# Shaping a nanobody against a halobacterial NTF2 family protein

A phenylalanine on a β-strand is the landmark of this binding site, an aromatic ring in the company of leucines, prolines and charged loop residues. It belongs to our target, a nuclear transport factor 2 (NTF2) family protein from Halobacteria, and the binder is a nanobody (VHH). Every structure and outcome here comes from computational prediction, with nothing measured in a laboratory.

Target sequence: MSPEATVRAYYRAIDDGEYDDLAALLAPGFVHDRPDRTLSGRASFVRFMREERPRTDTEHAVDAVYRRSRDDADGAGEDASDGDASDADASDADAAEVAVRGRLLDAADGTALFGFVDVFRVGESAGTDGRTGVVRLTTYTD

Starting nanobody: DVQLQESGGGLVQAGGSLRLSCAASGSLVGMAQTGWWRQAPGKEREFVARINALEWKTLADSVKGRFTISIDSAENTLALQMNRLKPEDTAVYYCFAKKANEYWGQGTQVTVSS

Folding the sequences together gives this model.
Amino acid sequence: MSPEATVRAYYRAIDDGEYDDLAALLAPGFVHDRPDRTLSGRASFVRFMREERPRTDTEHAVDAVYRRSRDDADGAGEDASDGDASDADASDADAAEVAVRGRLLDAADGTALFGFVDVFRVGESAGTDGRTGVVRLTTYTD
Amino acid sequence: DVQLQESGGGLVQAGGSLRLSCAASGSLVGMAQTGWWRQAPGKEREFVARINALEWKTLADSVKGRFTISIDSAENTLALQMNRLKPEDTAVYYCFAKKANEYWGQGTQVTVSS
Repeated sequence: MSPEATVRAYYRAIDDGEYDDLAALLAPGFVHDRPDRTLSGRASFVRFMREERPRTDTEHAVDAVYRRSRDDADGAGEDASDGDASDADASDADAAEVAVRGRLLDAADGTALFGFVDVFRVGESAGTDGRTGVVRLTTYTD
Repeated sequence: DVQLQESGGGLVQAGGSLRLSCAASGSLVGMAQTGWWRQAPGKEREFVARINALEWKTLADSVKGRFTISIDSAENTLALQMNRLKPEDTAVYYCFAKKANEYWGQGTQVTVSS
């Protein structure tokens, strides 16, 4: 599943209350950074979403999806001259970054509740499909 | 059309506490955002605290750890508990609420003396 498809599935799972689908999209160590707190761990996050959300009558409107530029992402700021970072560089290069500009909507009347930017880091395992998933989400709101 | 009325302002010594309340003529629970801004003389109005529709609370760095924001849905009031007040907190405090439209109160004066 592409990083963009993973991100769209993430919002659909939340909006539909499909928490098993949500869990399947997340890495075990998933972290959600939001303005007021950090939720750490896939199990804790999914439990929070299933049991502790203040409201579930919302929908995410995805207005734009952005990806890190390939030219900017290819080794910019990495110091290969030291010769000490090749495996770490490959691991970082395997993690895709996807940004979403969107709005949270009231599901009943479509009113925009707030705008957001979500920055996803999606793990892309070389040679193992069962290890992909969202490793971190950082949410900015106004 | 929602009308907002602040109360609880006044004069207090540094280190003291005040609790501001904001009564609303329409339901605050249905709002996209509710919160507090303040304006000191000669300065731009500045953000203090807000609660969004998911009850995510955001506070300005200058008040984190000292101020707490909450909604009492039974009383339909927004509150700002202000502890360990400093002279720099002196301002007119405005309640706001937003969904399709923005609504603002008339403000309540808070004065913190040293």

Residues are numbered sequentially along each chain, not by an antibody scheme. At the start, the nanobody's CDR2 supplies most of the contacts, with CDR1 and CDR3 also reaching the target. Each mutant is made from, and compared with, the best design so far, which we call the parent sequence.

## 1. W56→G

In CDR2, W56 lies against the target's H32, R34, P35, D36, T139 and T141. Compared with the parent sequence, W56→G is predicted to reduce affinity sharply, and it is dropped. No reliable bound structure emerges. Glycine removes the whole side chain and loosens the backbone, so the likely cost is a broad packing surface.

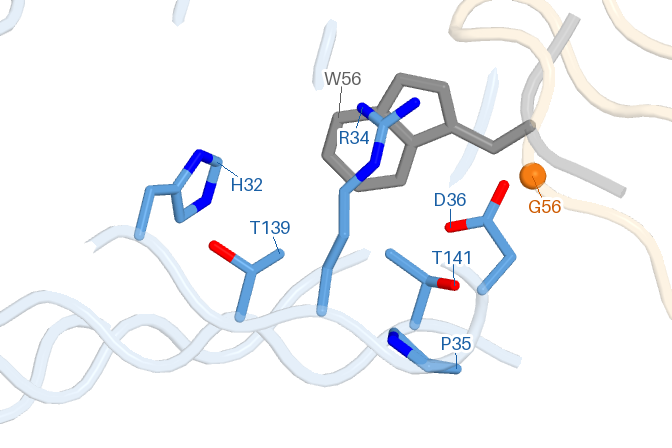
W56→G beside target R34, P35, D36 and T141, with the old side chain gray, the new residue orange and the target's residues blue. Dashes in these pictures mark polar contacts in a single prediction; the text goes by what most predictions agree on, which may be fewer bonds.

## 2. W56→Y and A100→Y

The same tryptophan becomes tyrosine, as does CDR3's A100, which only grazes target T111. Edited this way, the nanobody is expected to bind about as strongly, and the parent sequence stands. Y56 keeps target R34, P35 and T141, while Y100 still just brushes T111. This suggests that the tryptophan's other contacts are dispensable.

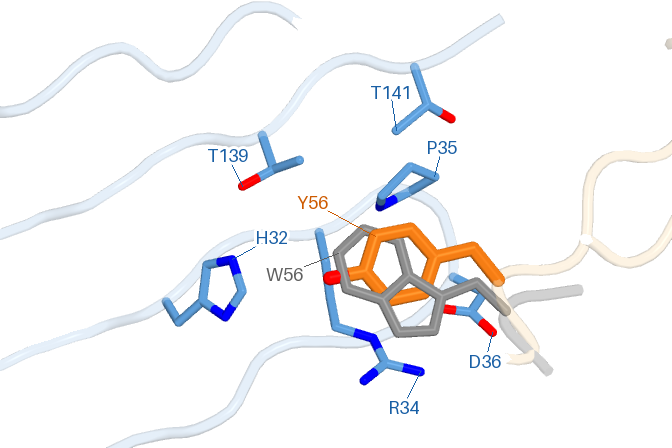
W56→Y with target H32, R34, P35, D36, T139 and T141.

## 3. A32→P, R50→L and N52→D

A32 in CDR1 rests on target L113. In CDR2, R50 hydrogen-bonds to the backbone of target D142, and N52 meets target F114. Here the prediction is much weaker binding, with no dependable pose, so none is kept. Proline may distort CDR1, leucine's side chain cannot hydrogen-bond, and aspartate brings charge to an aromatic face, but we cannot separate these effects.

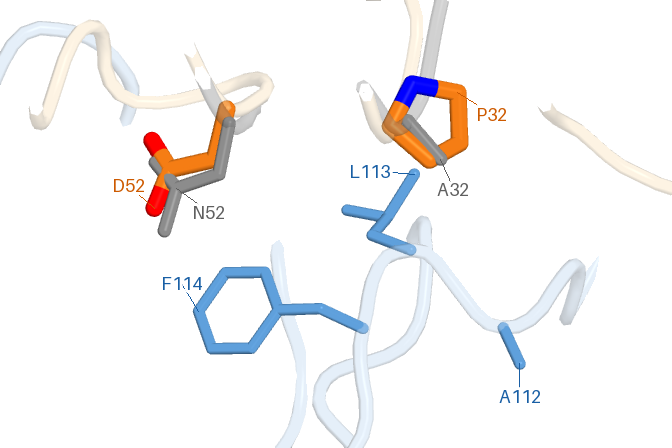
N52→D and A32→P, laid onto the parent's pose, near target A112, L113 and F114.

## 4. A53→L

A53 in CDR2 also touches target L113. In the model, A53→L behaves as a compromised binder and is set aside. It cannot be placed on the target with confidence. A space that suits a methyl group may be too tight for leucine.

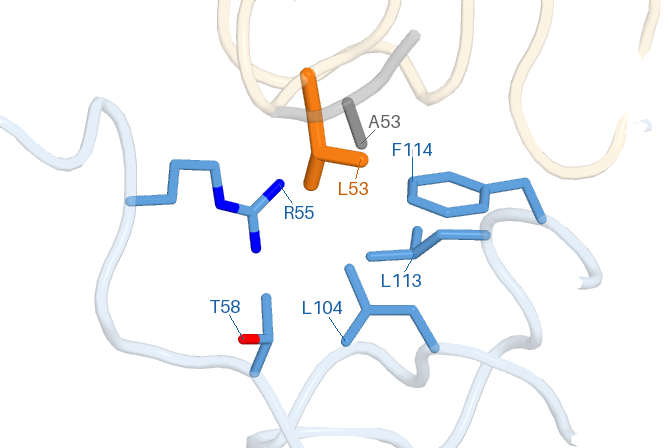
A53→L among target R55, T58, L104, L113 and F114.

## 5. A53→I, L54→V and E55→T

Along CDR2, A53 contacts target L113, L54 nestles against target R55, L104 and F114, and E55 leans on target P54. The computed outcome for binding is a large loss, and the parent sequence stays. There is no trustworthy pose to inspect. All the new residues are β-branched, and together they may strain the loop or crowd the interface.

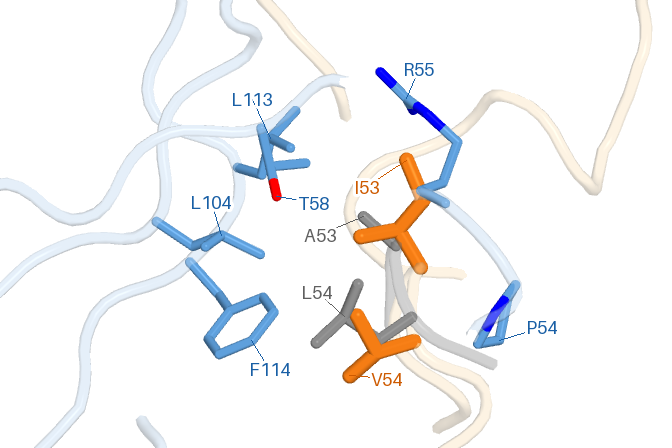
L54→V and A53→I with target P54, R55, L104, L113 and F114.

## 6. A100→Y

Now A100, at the fringe of target T111, is substituted alone. The model estimates that binding is essentially unchanged, so alanine remains. Y100 lies against T111 and hydrogen-bonds to it, but a bond at the rim may merely replace one to water. The result also implies that W56→Y is roughly neutral in mutant 2.

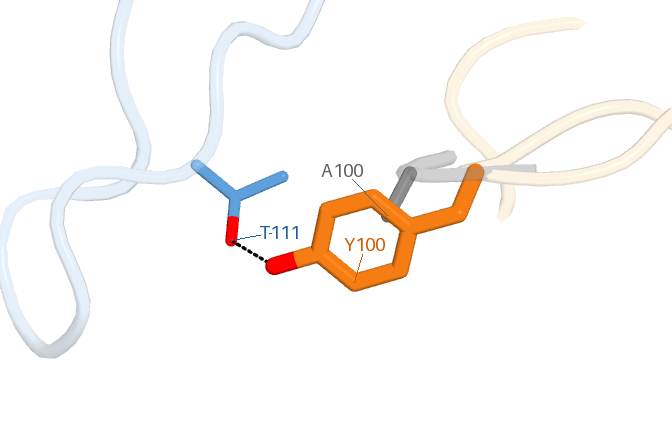
A100→Y next to target T111.

## 7. K99→R

K99 in CDR3 forms salt bridges with target D106 and D109 and touches T111. Relative to the parent sequence, K99→R is predicted to enhance affinity, and it is carried forward. R99 keeps the same partners, although it also comes near the like charge of target R55. Its broad guanidinium group may engage the carboxylates well enough to outweigh that repulsion.

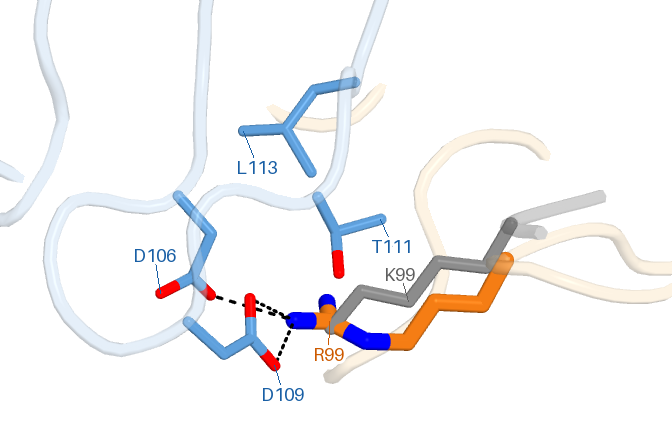
K99→R with target D106, D109, T111 and L113.

## 8. L54→D and R99→H

L54 sits against target R55, L104 and F114, while R99 pairs with target D106 and D109. With these substitutions, the nanobody is expected to bind far less strongly, and both are discarded. No convincing complex is found. Plausibly, aspartate is costly to bury beside nonpolar side chains, and the shorter, mostly neutral histidine cannot sustain the salt bridges.

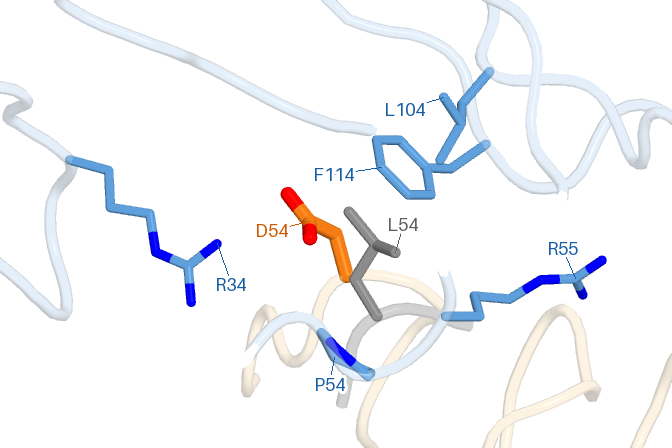
L54→D among target R34, P54, R55, L104 and F114.

## 9. N52→D, K57→M and R99→Y

In this parent sequence, N52 contacts target F114, CDR2's K57 skims target D36, and R99 bridges target D106 and D109. The prediction for this mutant is much poorer binding, so we keep the parent.

D52 still meets F114, the M57 backbone hydrogen-bonds to D36, and binder R50 gains a hydrogen bond to target T141. Y99 touches target T111 and hydrogen-bonds to D106, but the salt bridges are gone. Each substitution makes the binder more negative, which probably suits these acidic loops poorly.

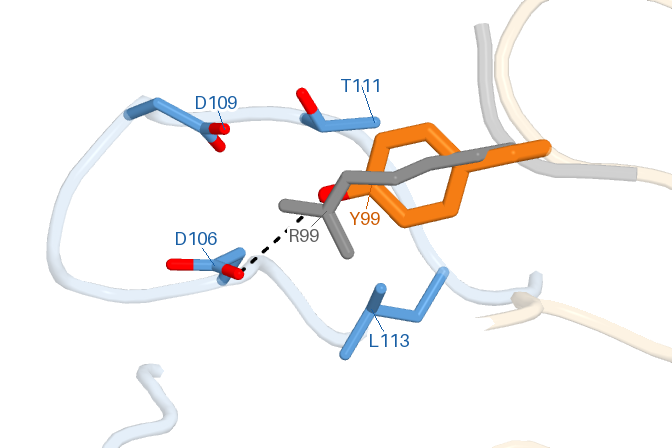
R99→Y with target D106, D109, T111 and L113.

## 10. A32→I and L54→Q

A32 rests on target L113, and L54 on target R55, L104 and F114. This mutant is modelled as an improved binder and becomes the parent sequence. I32 offers L113 a larger nonpolar side chain. Q54 retains leucine's packing partners and adds a hydrogen bond to the backbone of R55. Either substitution, or both, could account for the gain.

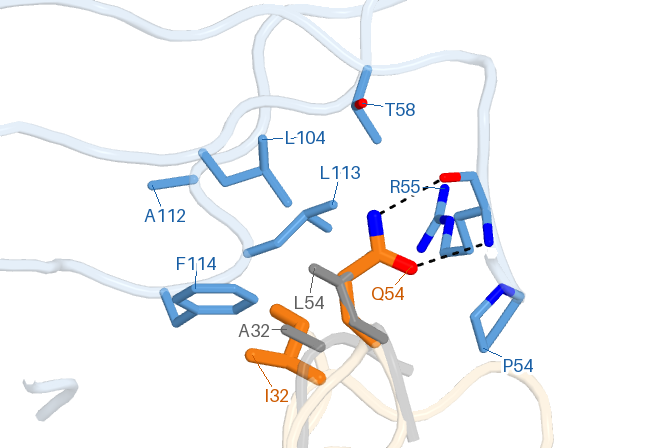
L54→Q and A32→I with target R55, L104, L113 and F114.

## 11. R50→K, E55→Y and W56→I

R50 now hydrogen-bonds to the target backbone at T141 and D142. E55 touches target P54, and W56 covers target H32, R34, P35, T139 and T141. The predicted outcome for engagement of the target is an improvement, and all three substitutions are carried forward.

K50 keeps the bond to D142, Y55 lies on P54, and I56 holds R34, P35 and T141, as tyrosine does in mutant 2. Aromatic rings stack well on proline, and losing glutamate removes a negative charge, so Y55 is a plausible contributor, though this mutant does not isolate it.

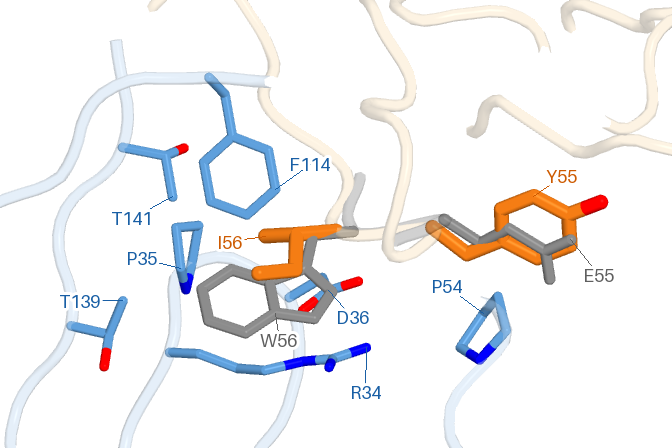
W56→I and E55→Y with target R34, P35, P54 and T141.

## 12. Q54→L

Q54, which hydrogen-bonds to the backbone of target R55 and contacts R55, L104 and F114, returns to leucine. The model estimates that this greatly diminishes binding, so glutamine stays. L54 has the same packing partners but lacks the hydrogen bond. This single substitution shows that glutamine matters in the present background, probably because its neutral amide satisfies a backbone group beside a nonpolar patch.

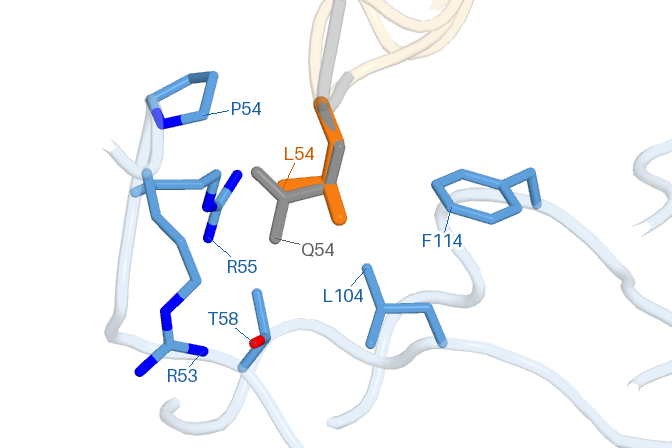
Q54→L among target P54, R55, T58, L104 and F114.

## 13. I56→R

I56 sits against target R34, P35 and T141. Compared with the parent sequence, I56→R is predicted to reduce affinity severely and is rejected. No reliable pose remains, but repulsion from R34 is a reasonable guess. Taken with the glycine result, this suggests that the position needs bulk without positive charge.

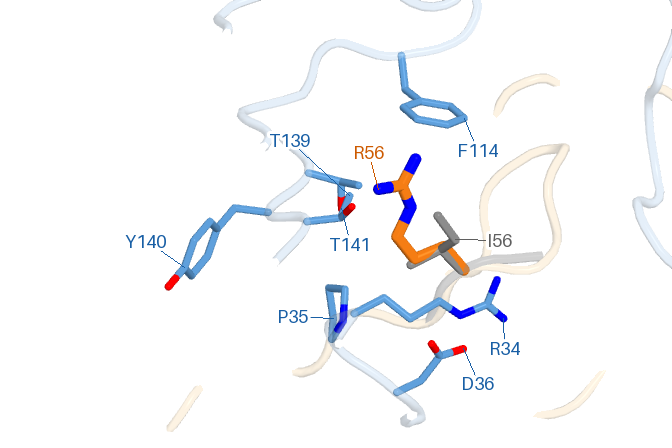
I56→R, laid onto the parent's pose, near target R34, P35, D36 and T141.

## 14. Y55→Q

Y55 lies on target P54. With glutamine there, the nanobody is expected to bind much less strongly, so tyrosine is retained. Q55 still touches P54, so the contacts alone do not explain the loss. A flat ring probably covers proline better than a flexible polar chain does, which would also fit the earlier move away from glutamate.

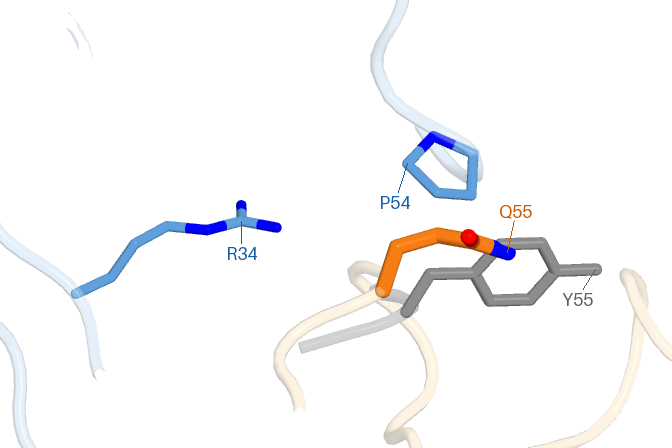
Y55→Q beside target R34 and P54.

## 15. K50→N and K57→H

K50 hydrogen-bonds to the backbone of target D142. K57 rests against target D36 and hydrogen-bonds to it through its own backbone. Here the computed verdict is far weaker binding, with no credible pose, and the parent sequence stands. Asparagine may be too short to reach D142, and both substitutions remove positive charge near aspartates.

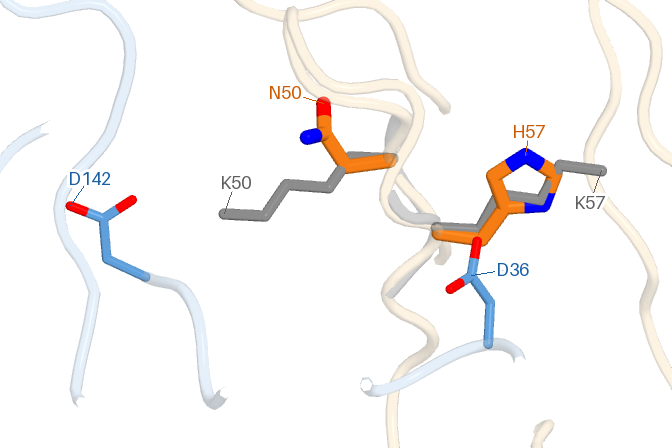
K57→H and K50→N, laid onto the parent's pose, with target D36 and D142.

## 16. K57→H

This time K57, the partner of target D36, changes alone. The mutant is modelled as a binder about equivalent to the parent sequence, which we keep. H57 preserves both the packing and the hydrogen bond, as a bond made by the backbone needs no particular side chain. The loss in mutant 15 therefore points to K50→N, alone or in combination with K57→H.

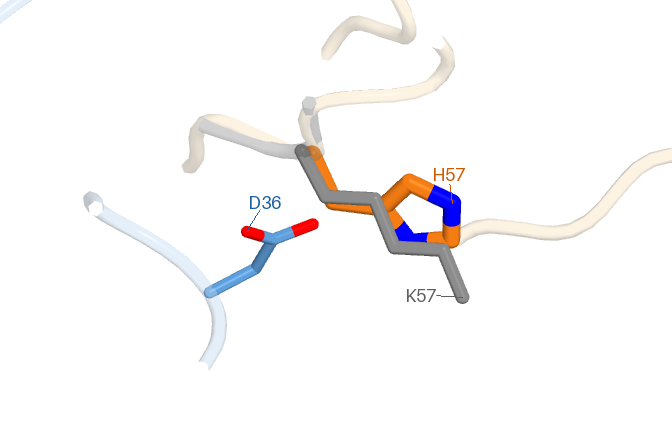
K57→H next to target D36.

## 17. I32→L, I56→T and T58→G

I32 contacts target L113, and I56 contacts target R34, P35 and T141. The binder's own T58, in CDR2, lightly brushes the same P35 and T141. The predicted outcome for binding is a heavy loss, and none of these substitutions is kept. The bound arrangement is uncertain. Threonine offers less nonpolar surface, glycine may loosen CDR2, and leucine changes the shape presented to L113, so any of them could contribute.

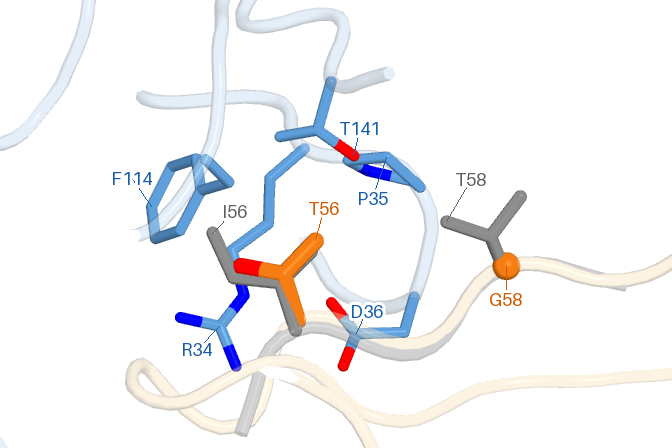
I56→T and binder T58→G, laid onto the parent's pose, near target R34, P35, D36 and T141.

## The final design

The best design is mutant 11, which carries A32→I, R50→K, L54→Q, E55→Y, W56→I and K99→R. It is predicted to bind far better than the starting nanobody, although confidence in its modelled interface is only moderate.

Final nanobody: DVQLQESGGGLVQAGGSLRLSCAASGSLVGMIQTGWWRQAPGKEREFVAKINAQYIKTLADSVKGRFTISIDSAENTLALQMNRLKPEDTAVYYCFAKRANEYWGQGTQVTVSS

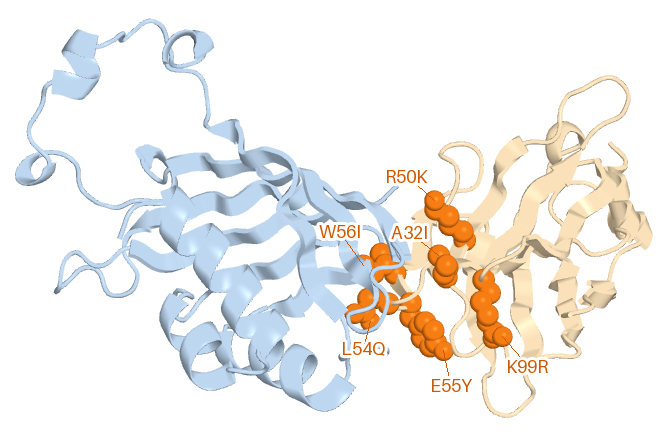
The whole final complex, with the target pale blue, the binder pale orange and the side chains that differ from the start as orange spheres.

## What this target wants from a binder

The predictions favor an interface carried by CDR2, especially binder positions 54 to 56. At 54 they favor glutamine, which lies against target L104 and F114 while hydrogen-bonding to the R55 backbone. At 55 they favor a tyrosine ring over target P54. At 56 they favor a substantial, largely nonpolar side chain against target R34, P35 and T141, where isoleucine, tryptophan and tyrosine are all accommodated.

Around this core, the favored designs have lysine or arginine at 50 reaching target D142, asparagine at 52 on target F114, and a small alanine at 53 on target L113. Binder I32 also meets L113, though its own contribution is untested. In CDR3, arginine is preferred to lysine at 99, but its salt bridges to target D106 and D109 are not among the final model's main contacts, so its role there is less certain. Position 57 tolerates histidine, and tyrosine at 100 brings no clear gain.

The predictions argue against glycine or arginine at 56, leucine at 53, and giving up the amide at 54 or the ring at 55. With less certainty, because the evidence comes from combined substitutions, they also disfavor placing aspartate beside target F114 or stripping positive charge from binder positions 50 and 99.